The target is tRNA (adenine-N(6)-)-methyltransferase from Vibrio.

Target sequence: MQHQALIERIPQLLEPDGVASFILPKAEGEDFIVLAKQAGLFVGRYCQVQPTTEKPVHRLLFELHLSPCLPVETRLVIREQQGYSEAFCQLTRDFYLKMS

Starting nanobody, numbered sequentially along the chain: QVQLQESGGGLVQAGGSLRLSCAASGRTDSLSTMGWFRQAPGKEREFVTAILLSVGITNYADSVKGRFTISRDNAKNTAYLQMNSLKPEDTAVYYCAGIDEGRGHRTTGFDYWGQGTQVTVSS

In silico complex, binder last:
């Protein structure tokens, strides 16, 4: 599926106040955001994801809205020292109750 | 921990331009977003625009899109709002706002606010 084709379908798939969430490799996510903004979508949460504190950002997690919204940046490290980071566990808590 | 100071407000005729500046000082290394809100007399404060400082991603309210441009100079910890084609409806107190980077999905509202600067657009 090409990014442009998916972006054109987002307005058809969302309620007016709905939010579409994505996780993509950093470079692809950056390109996707450029196209989404050209199509009139708005970036909400924007999260740069690192595998560990010593490794560079590899993925972007972000939200797209149909209406203007406040963009907010975060950074997420998936693994620290001896396991999943507290931030990653908090992000996934609603979906994985055993992550706490 | 962060102080925001607006400047550049004033009186201008309809169709004119103004440029607002917002300088951030203090512990700015955790600041992720800067933006502008405005409040006209008798109305609720409304979102105008915001920019993610690290990557330059911007959002604009529909009422100002195409006329206003937000930018930043990270070396000076300053955000700018270029306001063109001003209308009497743009008359308001303009507030600079800032937010620290969040963790995960828990980010609500802005953490820091400036004192506001008056913009008056006469017909």
């Amino acid at each position: 599926m090409q990014h442009q084709a998916l972006i054109e379908r987002i307005p058809q798939l969302l309620e007016p106040d709905g939010v579409a969430s994505f996780i993509l490799p950093k470079a692809e996510g950056e390109d996707f955001i450029v196209l989404a903004k050209q199509a009139g979508l708005f970036v909400g949460r924007y999260c740069q994801v690192q595998p560990t504190t010593e490794k560079p950002v590899h993925r972007l997690l972000f939200e797209l809205h149909l209406s203007p919204c406040l963009p907010v940046e975060t950074r997420l490290v998936i693994r620290e020292q001896q396991g999943y980071s507290e931030a990653f566990c908090q992000l996934t808590r609603d979906f994985y109750l055993k992550m706490s | 921990q962060v102080q925001l100071q607006e400047s550049g407000g004033g009186l201008v005729q309809a169709g004119g331009s103004l440029r607002l500046s917002c300088a951030a000082s203090g512990r700015t290394d955790s600041l992720s977003t800067m933006g502008w809100f405005r409040q006209a007399p008798g109305k609720e404060r409304e979102f105008v625009t915001a920019i993610l400082l690290s990557v330059g991603i911007t959002n604009y309210a529909d009422s100002v899109k195409g006329r206003f441009t937000i930018s930043r100079d990270n070396a000076k910890n300053t955000a700018y709002l270029q306001m063109n084609s001003l209308k009497p409806e743009d008359t308001a107190v303009y507030y600079c706002a800032g937010i620290d980077e969040g963790r995960g999905h828990r980010t609500t509202g802005f953490d820091y606010w400036g004192q506001g600067t008056q913009v008056t657009v006469s017909s």

All structures and binding effects here are model predictions, and experiments could tell a different story.

## Mutant 1: position 108

Thr108→Asn, in the binder's CDR3, is predicted to be neutral. Neither side chain keeps a stable contact with the target, so exchanging one small polar group for another has little to act on. The starting design remains the parent sequence.

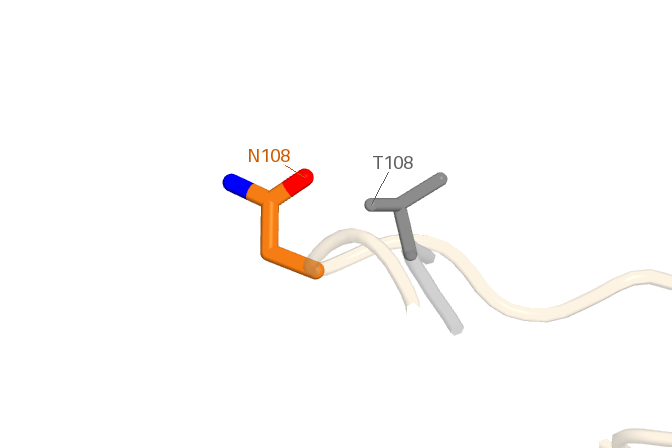
Thr108→Asn, with the old binder overlaid on the new pose, the old side chain gray and the new one orange; target residues, blue in close-ups, are too distant to appear. Throughout, dashed lines are the polar contacts of just the one model drawn; the text goes by what most predictions agree on, which may be fewer bonds.

## Mutant 2: position 106

For Arg106→Gly, also in CDR3, the calculation finds essentially no change. The arginine only grazes the target's Arg45, and glycine has no lasting contact. A marginal encounter between two positive side chains is probably little to lose. The mutation is not kept.

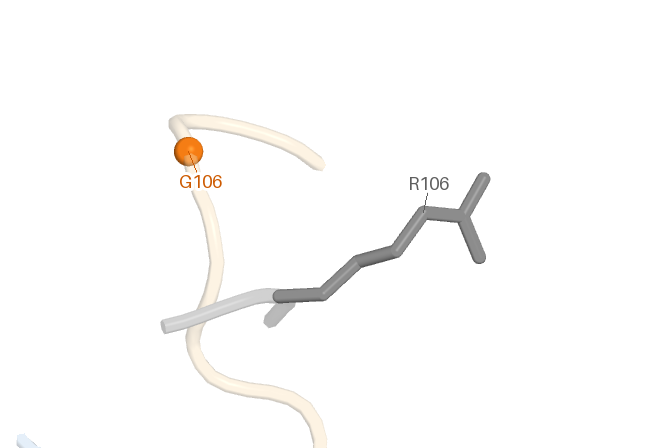
Arg106→Gly, with the old binder overlaid on the new pose and no target residue near enough to draw.

## Mutant 3: position 99

Ile99→Leu, near the start of CDR3, is predicted to make no real difference. Both hydrophobic isomers just brush the target's Val72. Elsewhere, the binder's Ile57 loses contact with the target's Ile33, at no evident cost. The parent sequence stands.

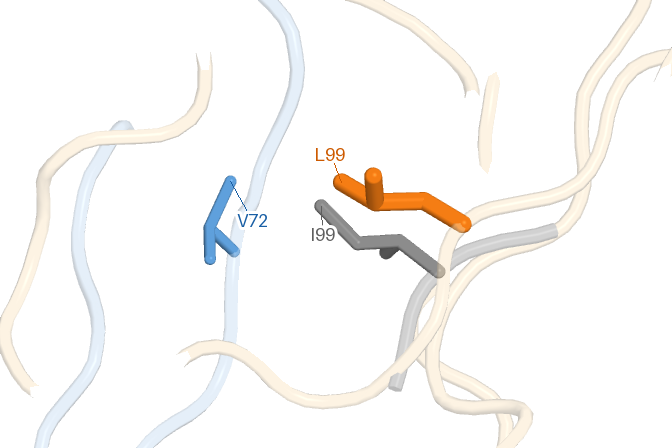
Ile99→Leu beside the target's Val72.

## Mutant 4: positions 102 and 106

Gly102→Ala with Arg106→Gly is disfavored by the calculation. In the parent sequence, Gly102 lightly touches the target's Glu73 and Thr74, and Arg106 skims Arg45. The mutant cannot be placed reliably, so its contacts are unknown. Since Arg106→Gly was neutral alone, suspicion falls on the alanine in this version of CDR3, or on the combination. Both mutations are dropped.

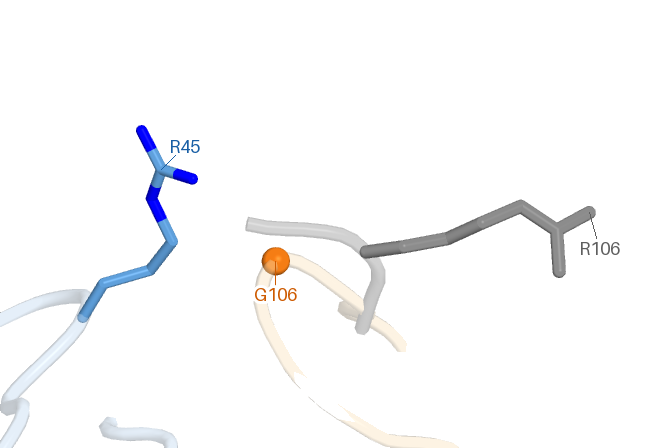
Arg106→Gly near the target's Arg45.

## Mutant 5: positions 33, 52, 99 and 105

Together, Thr33→Val, Leu52→Ile, Ile99→Glu and His105→Tyr are predicted to be beneficial, and all four enter the parent sequence.

The most visible change is at CDR3 position 105. Histidine rests against the target's Arg45 alone, whereas tyrosine also reaches Cys47, Leu61 and Glu63, hydrogen bonds to Glu63, and uses its backbone to bond to Arg45. A large ring with a polar tip plausibly suits these strands, which offer nonpolar surface beside a carboxylate.

In CDR1, Val33 gives up threonine's hydrogen bond to the backbone of the target's Pro71 and only grazes Pro71 and Glu73. In CDR2, Ile52 keeps leucine's contacts with Tyr46, Pro71 and Glu73 but loses Val72, against which the binder's Glu99 now sits more firmly than isoleucine did. The binder's Ser32, Asp62 and Glu101 also gain contacts, with Glu73, Pro68 and Thr74 respectively. No single mutation can be given the credit.

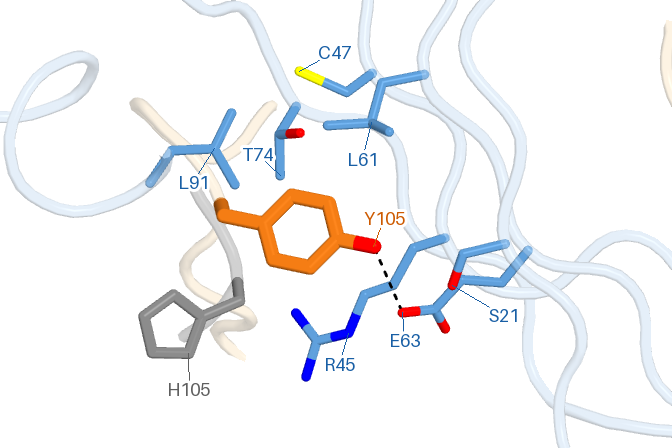
His105→Tyr among target residues including Arg45, Cys47, Leu61 and Glu63.

## Mutant 6: positions 59, 99, 102 and 110

The combination of Asn59→Val, Glu99→Asp, Gly102→Asp and Phe110→Ala is predicted to be strongly deleterious. No dependable binding mode emerges, so only the old contacts can guide us.

In CDR2, Asn59 lies against the target's Phe42 and hydrogen bonds to the backbones of Val43 and Cys69, which a valine side chain cannot do. Gly102 now pairs backbone to backbone with Glu73 and Arg75, and aspartate would bring negative charge close to Glu73. The other two mutations shorten side chains that touch Val72 and Leu70. Any of these could contribute, and none is kept.

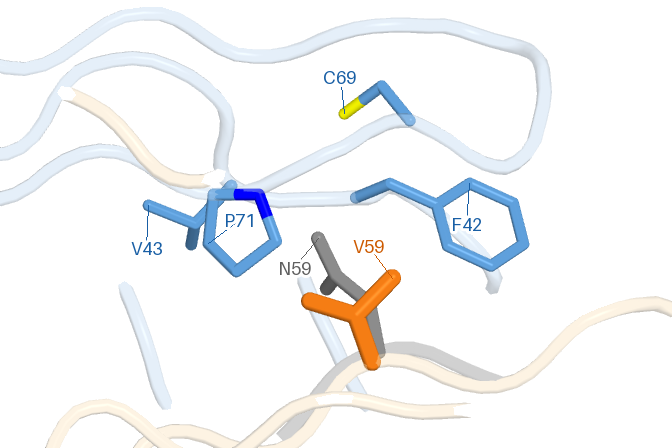
Asn59→Val overlaid on the earlier pose, with the target's Phe42, Val43, Cys69 and Pro71.

## Mutant 7: positions 54, 58 and 102

Ser54→Val, Thr58→Met and Gly102→Thr, taken together, are heavily disfavored by the calculation. In the parent's CDR2, Ser54 hydrogen bonds to the target's Glu73 and Thr58 to Lys37, and both replacements remove the hydroxyl that suits a charged partner. A branched threonine might also disturb the backbone pairing at 102. Without a trustworthy model of the complex, these remain inferences. The parent sequence is unchanged.

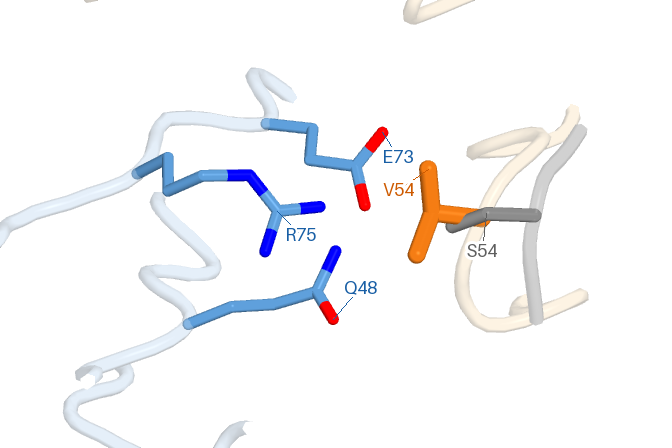
Ser54→Val overlaid on the earlier pose, with the target's Gln48, Glu73 and Arg75.

## Mutant 8: positions 101, 107 and 108

Glu101→Arg, Thr107→Ser and Thr108→Asn, all in CDR3, are favored by the calculation and are carried forward.

The charge reversal at 101 switches partners on the target strand: glutamate forms a salt bridge with Arg75, while arginine forms one with Glu73. Arg101 keeps the contact with Thr74, though it sits near the like charge of Arg75. Ser107 touches Val72 as threonine did, and the binder's framework Phe47 gains contact with Cys69. Asn108 still has no stable partner and was neutral alone, so the other two mutations are likelier sources of the gain, but neither is isolated.

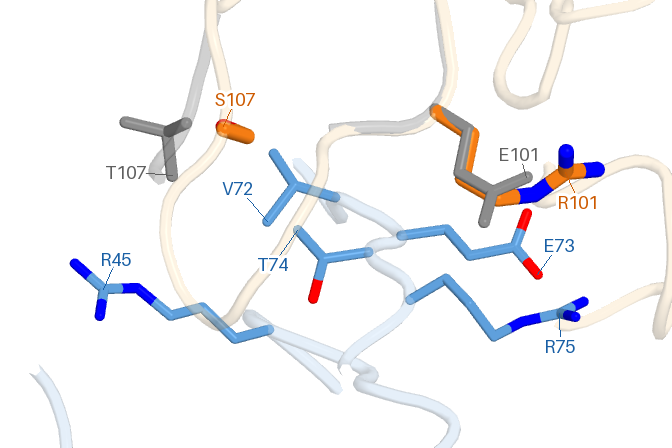
Glu101→Arg and Thr107→Ser with the target's Arg45, Val72, Glu73, Thr74 and Arg75.

## Mutant 9: position 57

Ile57→Gly, in CDR2, is predicted to be severely deleterious. Isoleucine nestles against the target's Ile33, Val43 and Tyr46, a hydrophobic patch where a helix meets the strands. Glycine leaves nothing to cover it and adds backbone flexibility, and the mutant finds no convincing position on the target. This single mutation marks Ile57 as a likely anchor, and the parent sequence retains it.

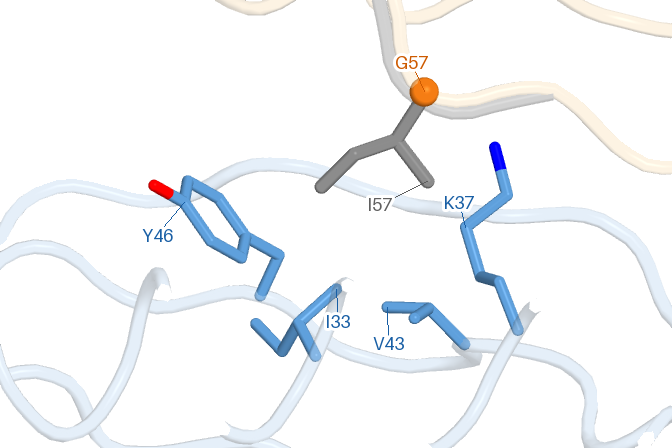
Ile57→Gly overlaid on the earlier pose, with the target's Ile33, Lys37, Val43 and Tyr46.

## Mutant 10: position 104

Gly104→Thr is predicted to be beneficial and joins the parent sequence. The glycine backbone in CDR3 hydrogen bonds to the target's Thr74 and Arg75, whereas threonine makes only glancing contact with Thr74 and Gln90. The contacts therefore do not explain the gain. Threonine may restrict the loop to a useful shape, but that is conjecture.

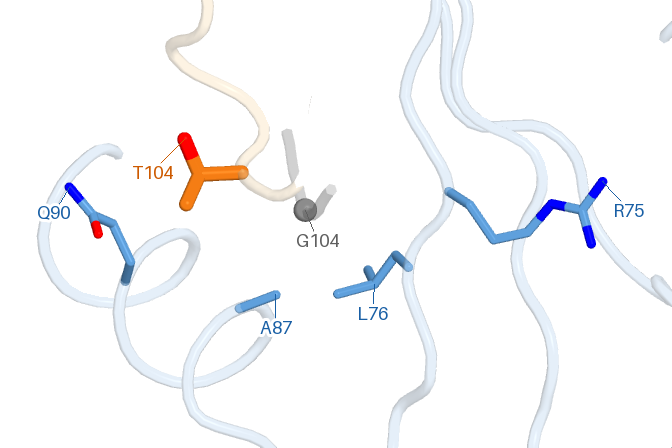
Gly104→Thr with the target's Arg75, Leu76, Ala87 and Gln90.

## Mutant 11: position 103

The calculation disfavors Arg103→Pro, in CDR3. Arginine only skims the target's Arg75 and Ala87, and proline skims Thr74. The clearer losses are further along the loop: Tyr105's backbone hydrogen bond to the target's Arg45, and Arg106's salt bridge with the target's Asp94. Proline's constrained backbone may shift these neighbors. Arg103 stays.

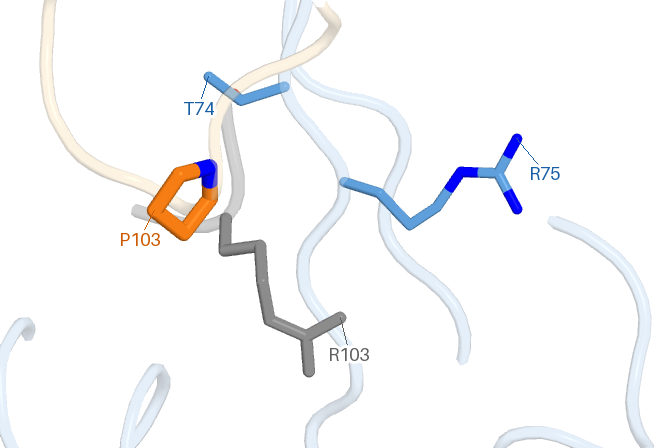
Arg103→Pro beside the target's Thr74 and Arg75.

## Mutant 12: positions 102 and 110

Gly102→Ala with Phe110→Glu is favored by the calculation, giving a new parent sequence. Ala102 preserves glycine's backbone pairing with the target's Glu73, and neighboring Arg101 gains contact with Arg75. Glu110, however, loses phenylalanine's contact with Leu70 and finds no replacement. The binder's Ala50 and Asp62 also part from Pro71 and Pro68.

These contacts offer no clear reason for the gain, and the two mutations cannot be separated. Alanine at 102 was part of disfavored mutant 4, so its effect may depend on the surrounding loop, which has since changed considerably.

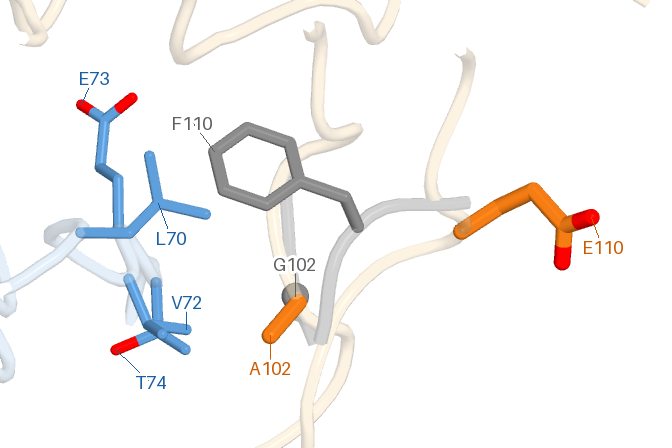
Gly102→Ala and Phe110→Glu with the target's Leu70, Val72, Glu73 and Thr74.

## Mutant 13: position 106

In this newer background, Arg106→Gly is predicted to be neutral. Residue 106 hydrogen bonds to the target's Arg45 through its backbone, which glycine can do too. Tyr105 loses its own backbone bond to Arg45 with no apparent penalty, so that loss alone probably does not explain mutant 11. The parent sequence keeps Arg106.

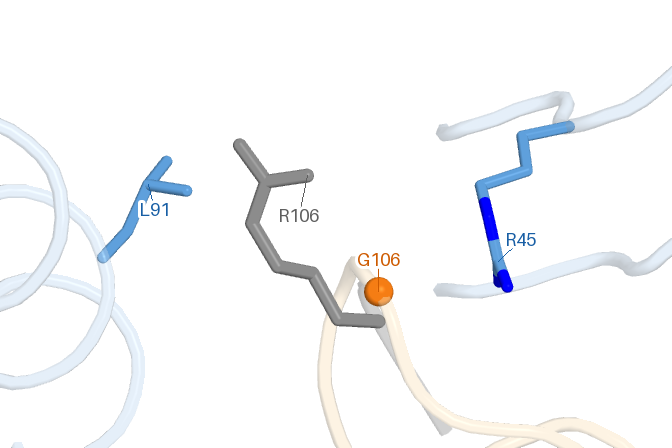
Arg106→Gly with the target's Arg45 and Leu91.

## Mutant 14: position 32

Ser32→Arg, in CDR1, is strongly disfavored by the calculation. Serine sits against the target's Glu73, and arginine turns that contact into a salt bridge. Meanwhile, the binder's Arg101 loses both its own bridge to Glu73 and its contact with Arg75, although Ala50 regains Pro71. The bulky newcomer seems to displace CDR3 from a shared partner, a reminder that a new salt bridge can cost an existing one. It is not adopted.

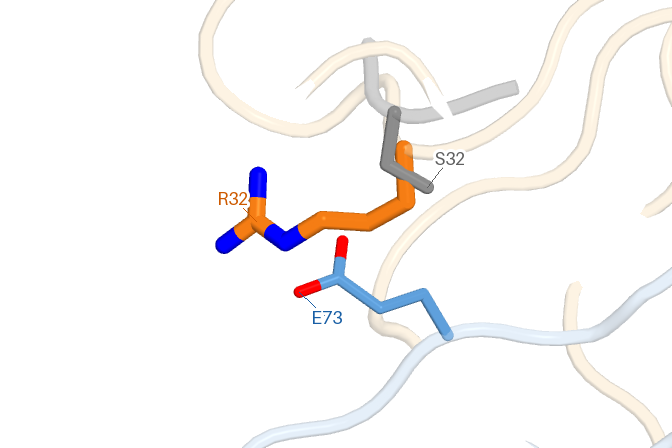
Ser32→Arg beside the target's Glu73.

## Mutant 15: positions 32 and 105

Pairing Ser32→Tyr with Tyr105→His is predicted to be highly deleterious. Tyr32 touches the target's Glu73 as serine does, and the binder's Ala50 regains Pro71. His105 keeps the backbone bond to Arg45 and the contacts with Leu61 and Leu91, but loses tyrosine's packing against Arg45 and Cys47 and its hydrogen bond to Glu63. The smaller ring is a plausible cause, though bulk at 32 may contribute. Neither mutation is retained.

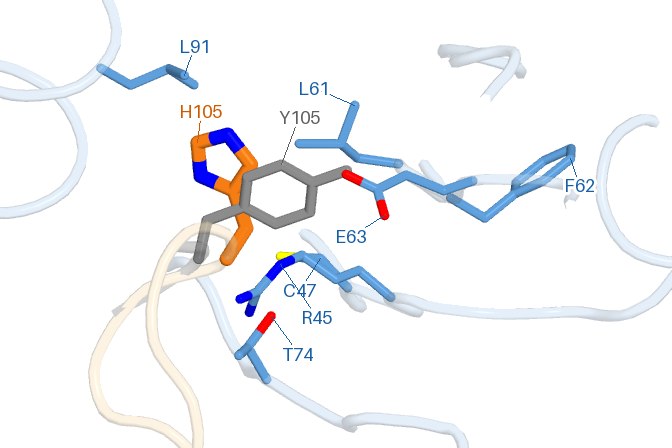
Tyr105→His among target residues including Arg45, Cys47, Leu61, Glu63 and Leu91.

## Mutant 16: positions 32 and 57

For Ser32→Tyr with Ile57→Met, the calculation is strongly unfavorable. The mutant has no reliable placement on the target. Tyrosine again puts a large group where serine meets the target's Glu73, and flexible methionine may fit the Ile33, Val43 and Tyr46 patch less well than branched isoleucine. Either could be responsible, and the parent sequence stands.

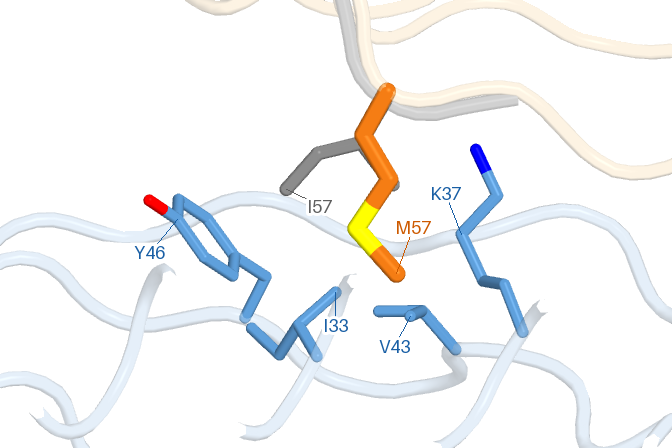
Ile57→Met overlaid on the earlier pose, with the target's Ile33, Lys37, Val43 and Tyr46.

## What the predictions favor

The best design overall is mutant 12, which also carries the mutations of mutants 5, 8 and 10. The calculation favors it by a wide margin over the start, with moderate confidence in its interface.

Final sequence: QVQLQESGGGLVQAGGSLRLSCAASGRTDSLSVMGWFRQAPGKEREFVTAIILSVGITNYADSVKGRFTISRDNAKNTAYLQMNSLKPEDTAVYYCAGEDRARTYRSNGEDYWGQGTQVTVSS

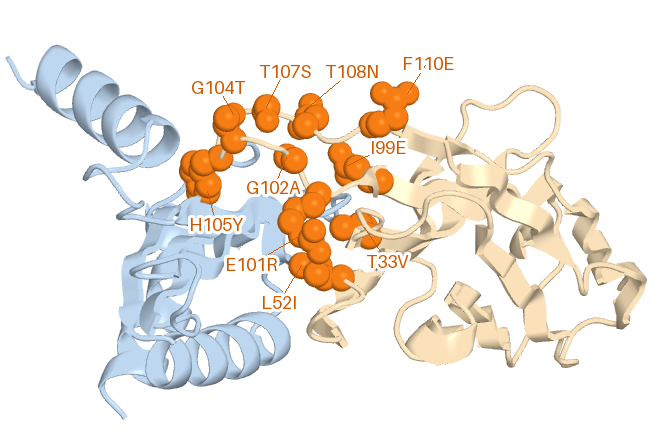
The final complex, with the target pale blue, the binder pale orange and side chains that differ from the start as orange spheres.

In CDR2, the predictions favor isoleucine at 57 against the target's Ile33, Val43 and Tyr46, with Ile52 and Val55 also covering Tyr46. Around these, they favor keeping small hydrogen-bonding side chains: Ser54 for Glu73, Thr58 for Lys37, and Asn59 for the backbones of Val43 and Cys69, although these were only mutated in groups. The binder's Val33 and Phe47 supply nonpolar cover for the target loop around Leu70.

In CDR3, the favored arrangement has Tyr105 lying across the target's Arg45, Cys47, Leu61 and Leu91 and bonding to Glu63. Arg101 forms a salt bridge with Glu73, a small residue at 102 pairs with that residue's backbone, and threonine is preferred over glycine at 104. The target's Arg45 is held by backbone bonds from binder residues 105 to 107 and a hydrogen bond from Asn108, while the side chain at 106 appears dispensable.

The predictions argue against stripping the side chain from 57, placing proline at 103, or enlarging Ser32, where every mutant with a bulky residue is strongly disfavored.